# Mutational analysis of a nanobody against an AMP-dependent ligase C-terminal domain

The site examined here poses a mixed chemical problem. Acidic side chains lie close to a lysine, an exposed aromatic ring and a loop whose backbone offers hydrogen-bonding groups. A binder has to match charge, cover greasy surface and satisfy polar backbone at once. The target is the AMP-dependent ligase C-terminal domain-containing protein from Hymenobacteraceae, and the binder is a nanobody. All structures and outcomes below are computed by a prediction model; nothing has been measured in the laboratory.

Target sequence: MLISHGVNFFHTQVEDVLKELLHISSYYQVTATRTGSMDKVEVSNELDEFYMHTLGLSEITEESVVQHESLRQLRGECIKKIKDNIGLSMDVKLVAYGALPRSEGGKLSRIKDLRTVYS

Starting nanobody sequence: QVKLEESGGGLVQAGGSLRLSCAASGRDVSDFKFGWFRQTPGKERELVAAIGMSSSNTHYADSVKGRFTISRDNAKSTVYLQMNSLKPEDTAVYYCAAKDYPTEYTYWGPGTQVTVSS

Numbering is sequential along each chain, not an antibody scheme. In the starting model, binder Lys99 forms a salt bridge with target Asp48, while binder Phe37, Leu47 and Tyr105 pack against target Phe50. Binder Lys33, Asn57, Tyr101 and Glu104 hydrogen-bond to the backbone of the target's 19–26 stretch. Each mutant is built on the reference, meaning the best design so far, and replaces it only if a gain is predicted.

## 1. Ile51Tyr

Ile51 lies in CDR2 of the binder and makes only marginal contact with target Leu22. The mutation introduces a larger, aromatic side chain with a hydroxyl group. It is predicted to be strongly deleterious, and the starting design remains the reference. The model no longer settles on a reliable placement, so no new contacts can be read. The added bulk probably does not fit here.

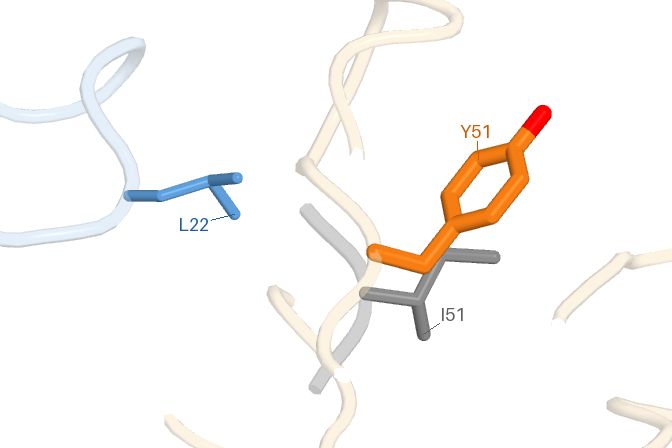
Close-up of Ile51Tyr, with the old side chain in gray, the new one in orange and the target's Leu22 in blue. In every panel, a dashed line is a polar contact in that particular model; the text goes by what most predictions agree on, which may be fewer bonds.

## 2. Tyr105Ile

Tyr105, in CDR3, packs against target Phe50 in the reference. The mutation replaces its aromatic ring with a smaller aliphatic side chain. The modelled interaction gets stronger, and Tyr105Ile is carried forward in the new reference. Ile105 itself has no lasting target contact. Instead, binder Lys33 now packs on Leu22 and hydrogen-bonds to the backbone of Leu22 and Ile24, giving up its bond to the Lys19 backbone. This rearrangement may contribute, but the contacts at position 105 do not explain the gain.

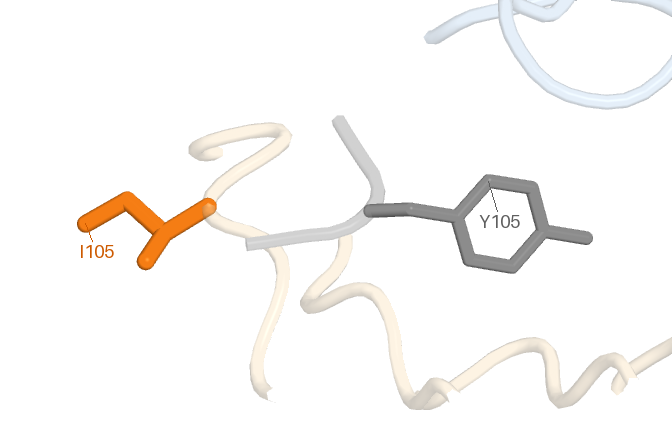
Close-up of Tyr105Ile, with the old binder laid onto the new pose and no target residue close enough to be drawn.

## 3. Tyr101Lys

Tyr101, in CDR3, packs on target Glu15, Lys19 and Ser26. The mutation exchanges an aromatic side chain for a flexible, positively charged one. The prediction is neutral, so the reference stands. Lys101 hydrogen-bonds to the Ile24 backbone, and its own backbone bonds to Ser26. Binder Lys99 gains a salt bridge with Glu49, while Lys33 loses its Leu22 and Ile24 contacts and packs on Asp48 and Phe50. These gains and losses may roughly cancel.

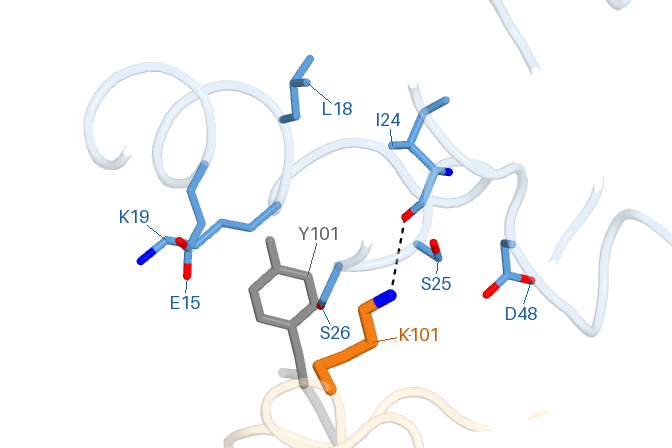
Close-up of Tyr101Lys with target residues Glu15, Lys19, Ile24, Ser26 and Asp48 among those drawn.

## 4. Lys99Glu

In the reference, Lys99 of CDR3 pairs with target Asp48 and also packs on Phe50. The mutation reverses its charge. This is predicted to destabilize the complex severely, and it is not carried forward. No dependable pose remains from which to read contacts. A likely reason is that a negative side chain replaces the favorable charge pair with repulsion from Asp48.

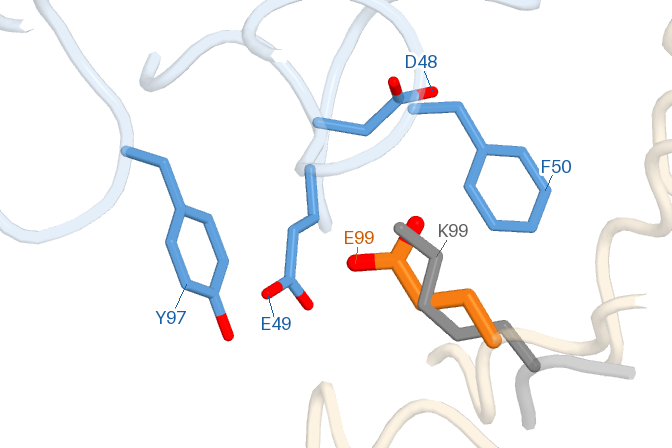
Close-up of Lys99Glu with target residues Asp48, Glu49, Phe50 and Tyr97.

## 5. Gly52Leu

Gly52, in CDR2, has only a slight contact with target Leu22. The mutation gives this position a sizeable hydrophobic side chain. It is predicted to be neutral overall, leaving the reference in place. Leu52 packs on Glu20, Leu21 and Leu22, but the pose shifts: binder Asn57 gains a hydrogen bond to Glu20, whereas Lys33 loses its contacts with Leu22. The new hydrophobic contact is probably offset by losses elsewhere.

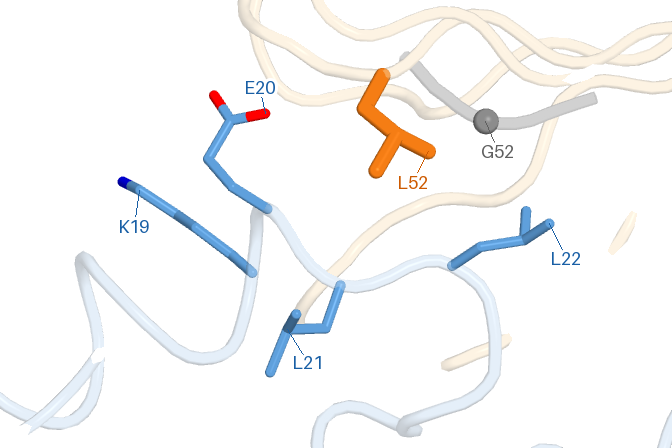
Close-up of Gly52Leu with target residues Lys19, Glu20, Leu21 and Leu22.

## 6. Ile51Leu

This mutant returns to Ile51, which grazes target Leu22, and substitutes a side chain of similar size and greasiness. No meaningful change is predicted, and the reference is kept. Leu51 makes the same slight contact with Leu22. The close match in size and polarity is a plausible reason.

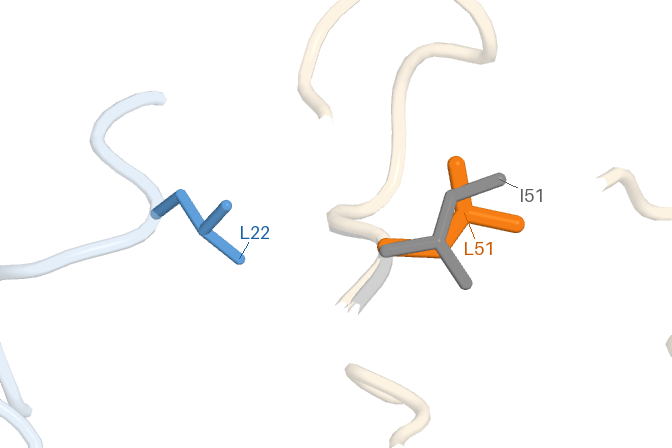
Close-up of Ile51Leu with target residue Leu22.

## 7. Lys33Val

Lys33, in CDR1, hydrogen-bonds to the backbone of target Leu21, Leu22 and Ile24 and packs on Leu22. The mutation substitutes a shorter, uncharged side chain. The result is a clear predicted loss, and Lys33 stays. Val33 has only faint contact with Leu22 and Phe50, although binder Tyr101 gains packing on Ser25. Valine's side chain cannot hydrogen-bond, which likely leaves the target's loop backbone less well satisfied.

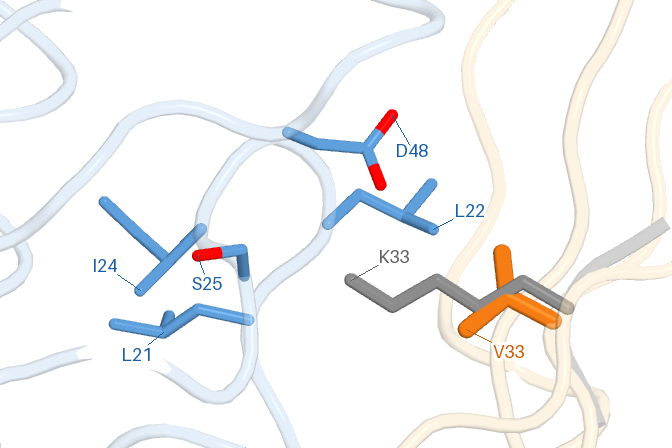
Close-up of Lys33Val with target residues Leu21, Leu22, Ile24, Ser25 and Asp48.

## 8. Asp31Leu

Asp31, in CDR1, forms a salt bridge with target Lys19. The mutation replaces its negative charge with a hydrophobic side chain. The effect is predicted to be neutral, so the reference does not change. Leu31 finds no stable partner on the target. The salt bridge therefore seems to add little in this model, perhaps because it lies at an exposed edge.

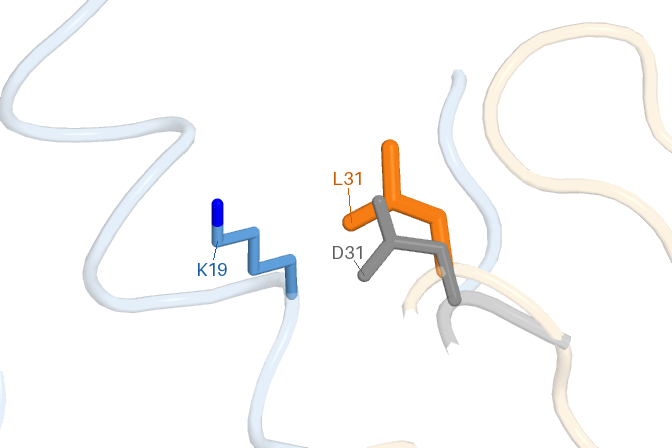
Close-up of Asp31Leu with target residue Lys19.

## 9. Lys33Arg

Here Lys33, with its bonds to the backbone of target Leu21, Leu22 and Ile24, gives way to another long, positively charged side chain. The modelled interaction is essentially unchanged, and lysine remains in the reference. Arg33 bonds to the backbone of Lys19, Leu21 and Ile24 and still packs on Leu22. Elsewhere, the backbone of binder Ser54 gains a hydrogen bond to Glu20, while Leu47 loses packing on Thr54. Shared charge and hydrogen-bonding ability probably make the two residues interchangeable.

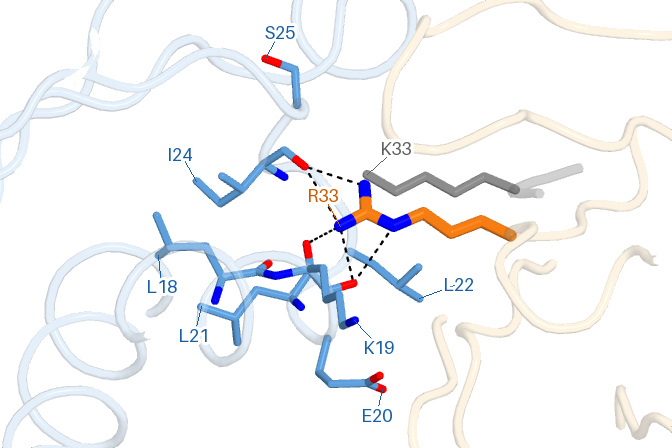
Close-up of Lys33Arg with target residues Lys19, Glu20, Leu21, Leu22 and Ile24 among those drawn.

## 10. Phe34Arg

Phe34, in CDR1, has no lasting contact with the target. The mutation exchanges its aromatic ring for a long, positive side chain. The prediction is neutral, and the mutation is not retained. Arg34 is equally without a stable target contact, which fits the absence of any marked effect.

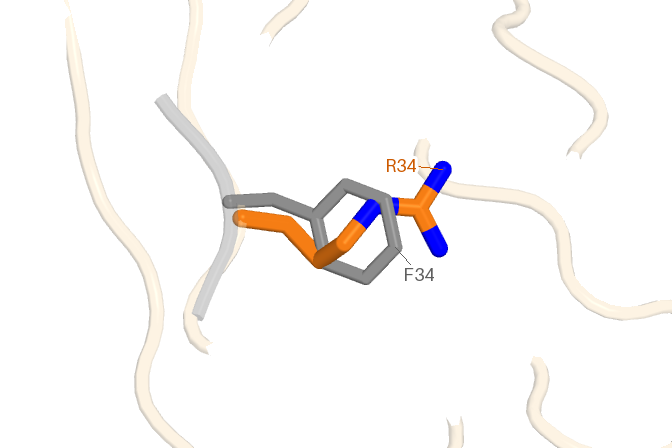
Close-up of Phe34Arg, with no target residue close enough to be drawn.

## 11. Asn57Gln

Asn57, in CDR2, hydrogen-bonds to the backbone of target Glu20 and packs on Leu22. The mutation keeps the amide group but lengthens the side chain. It is predicted to be beneficial, and the new reference carries Asn57Gln + Tyr105Ile. Gln57 keeps the bond to the Glu20 backbone and packs on Glu20 itself, while binder Tyr101 gains packing on Ser25. The extra reach may suit this site while preserving its polar chemistry.

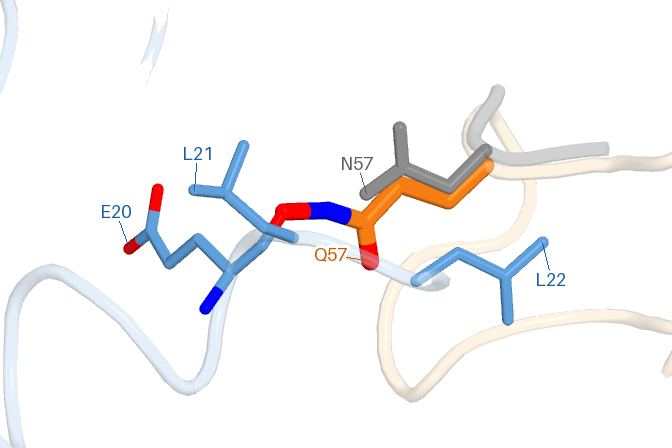
Close-up of Asn57Gln with target residues Glu20, Leu21 and Leu22.

## 12. Glu104Ser

Glu104, in CDR3, packs on target Ser25, Ser26, Tyr27 and Tyr97 and hydrogen-bonds to both the side chain and the backbone of Ser26. It also sits near the like-charged Asp48. The mutation leaves a small, neutral polar side chain. A severe predicted loss follows, so Glu104 is retained. The binding pose becomes unreliable. Serine is probably too small to replace this network, even though it removes the unfavorable charge proximity.

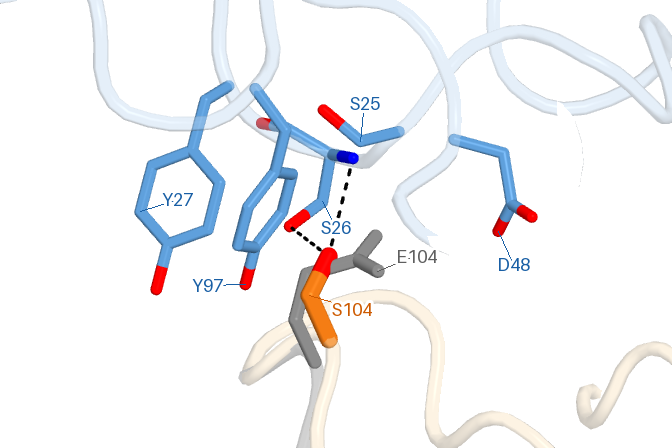
Close-up of Glu104Ser with target residues Ser25, Ser26, Tyr27, Asp48 and Tyr97.

## 13. Gly52Ile

Gly52 still has only slight contact with target Leu22. This mutation introduces a branched hydrophobic side chain. It is predicted to be deleterious, and glycine stays. Ile52 does pack on Glu20, Leu21 and Leu22, but binder Met53 loses contact with Lys19, and Tyr101 loses both packing on Ser25 and its backbone hydrogen bond to Ser26. The added bulk may disturb more than it contributes.

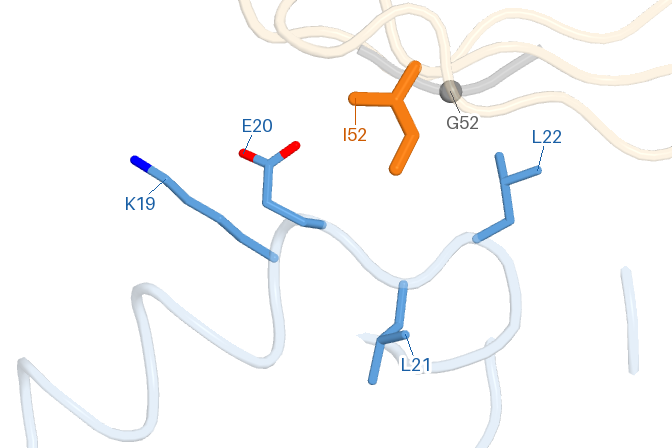
Close-up of Gly52Ile with target residues Lys19, Glu20, Leu21 and Leu22.

## 14. Tyr101Phe

Tyr101 packs on target Lys19, Ser25 and Ser26, and its side chain hydrogen-bonds to the Lys19 backbone. The mutation removes only the hydroxyl group. The complex is predicted to be about as stable as before, and the reference is unaltered. Phe101 keeps the packing, adds Leu18, and retains the backbone hydrogen bond to Ser26. The hydroxyl's bond thus appears dispensable in the model.

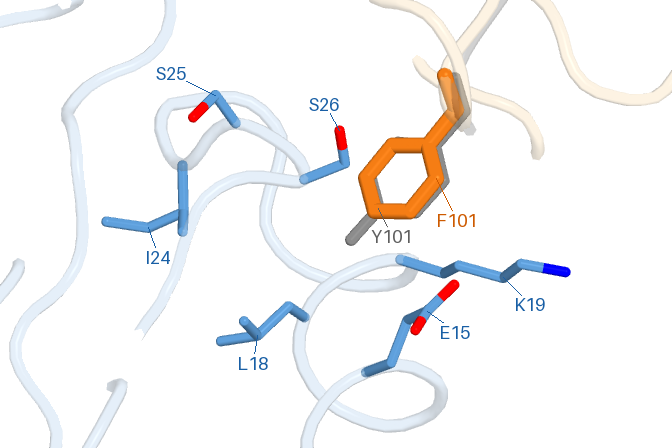
Close-up of Tyr101Phe with target residues Glu15, Leu18, Lys19, Ser25 and Ser26 among those drawn.

## 15. Glu104Ile

Glu104, bonded to target Ser26 and packed among Ser25, Tyr27 and Tyr97, is now replaced by a hydrophobic side chain of substantial size. The mutation is predicted to destabilize the complex markedly, and the reference keeps glutamate. Again, no trustworthy pose emerges. Isoleucine offers bulk but no side-chain hydrogen bonding, a likely reason it cannot substitute.

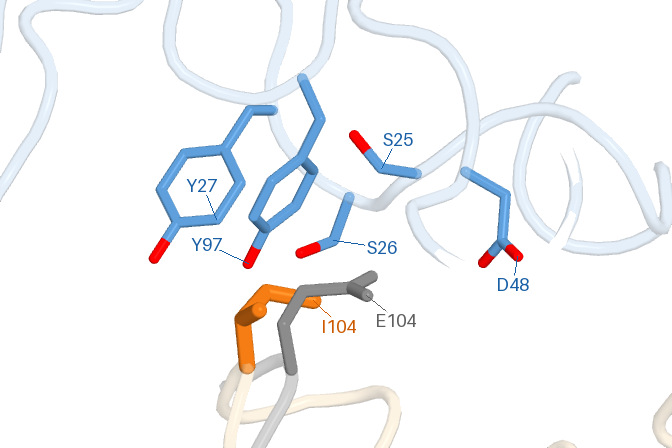
Close-up of Glu104Ile with target residues Ser25, Ser26, Tyr27, Asp48 and Tyr97.

## 16. Lys99Pro

Lys99, paired with target Asp48 and packed on Phe50, is exchanged for a neutral, rigid residue. The modelled interaction becomes far weaker, and lysine is kept. The model offers no firm placement of the binder. Loss of the positive charge is a probable cause, though proline's effect on the loop could also matter.

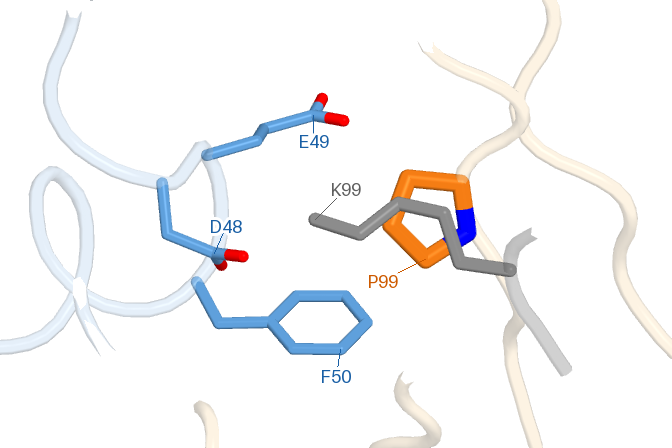
Close-up of Lys99Pro with target residues Asp48, Glu49 and Phe50.

## 17. Gly35Phe

Gly35, at the end of CDR1, has no stable target contact. The mutation adds a large aromatic side chain. A gain is predicted, and Gly35Phe joins the reference alongside Asn57Gln + Tyr105Ile. Phe35 packs on target Phe50, and binder Gln57 gains a hydrogen bond to Glu77, while Tyr101 loses packing on Ser25. Contact between two aromatic, hydrophobic side chains plausibly contributes.

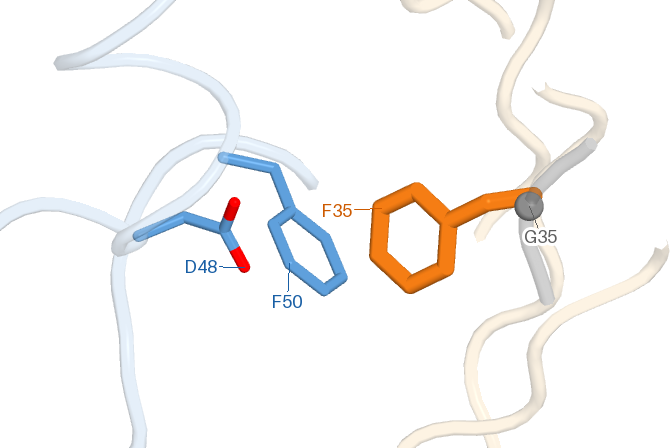
Close-up of Gly35Phe with target residues Asp48 and Phe50.

## 18. Ile51Met

Ile51, in slight contact with target Leu22, is replaced by a flexible hydrophobic side chain. The outcome is predicted to be neutral, so the reference keeps isoleucine. Met51 touches Leu22 just as lightly, although the backbone of binder Thr103 loses its hydrogen bond to Tyr27. Similar hydrophobic character may explain the tolerance.

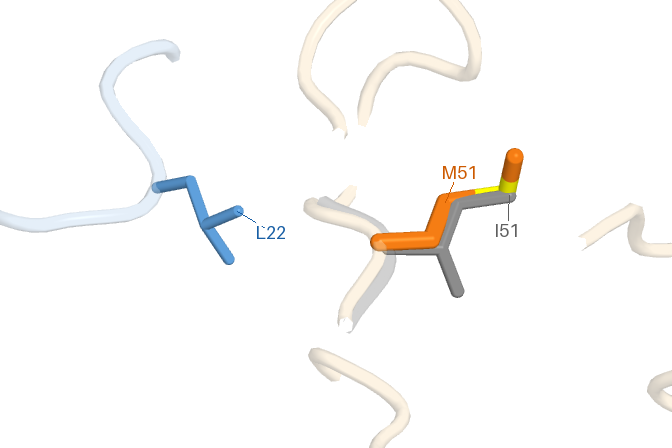
Close-up of Ile51Met with target residue Leu22.

## Final design

The best design overall carries Gly35Phe + Asn57Gln + Tyr105Ile. Its predicted improvement over the starting nanobody is large, and its modelled interface is confident.

Final nanobody sequence: QVKLEESGGGLVQAGGSLRLSCAASGRDVSDFKFFWFRQTPGKERELVAAIGMSSSQTHYADSVKGRFTISRDNAKSTVYLQMNSLKPEDTAVYYCAAKDYPTEITYWGPGTQVTVSS

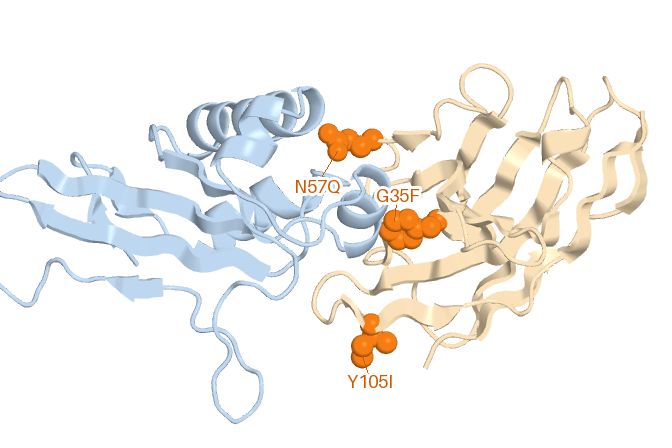
The whole final complex, with the target in pale blue, the binder in pale orange and the side chains that differ from the start shown as orange spheres.

## What this target favors in a binder

The predictions favor a positive charge at binder position 99, facing target Asp48: neither glutamate nor proline is tolerated. They also favor glutamate at 104, where its hydrogen bonds to Ser26 and its packing appear to outweigh the nearby Asp48. Neither a small polar side chain nor a greasy one replaces it.

Position 33 suits a long, positive side chain that can reach the loop backbone around Leu21–Ile24; lysine and arginine perform alike, while valine is worse. At 57, glutamine is preferred over asparagine. An aromatic side chain at 35 gains contact with Phe50, while isoleucine is preferred over tyrosine at 105 for reasons the contacts leave unclear.

Position 101 accepts tyrosine, phenylalanine or lysine, and positions 31 and 34 tolerate the single changes tried. Position 51 accepts leucine or methionine, but tyrosine is best avoided. Bulk at 52 brings no predicted benefit: leucine is neutral and isoleucine harmful, though they were tested in different references. More contact at one residue is therefore no guarantee of a better predicted complex.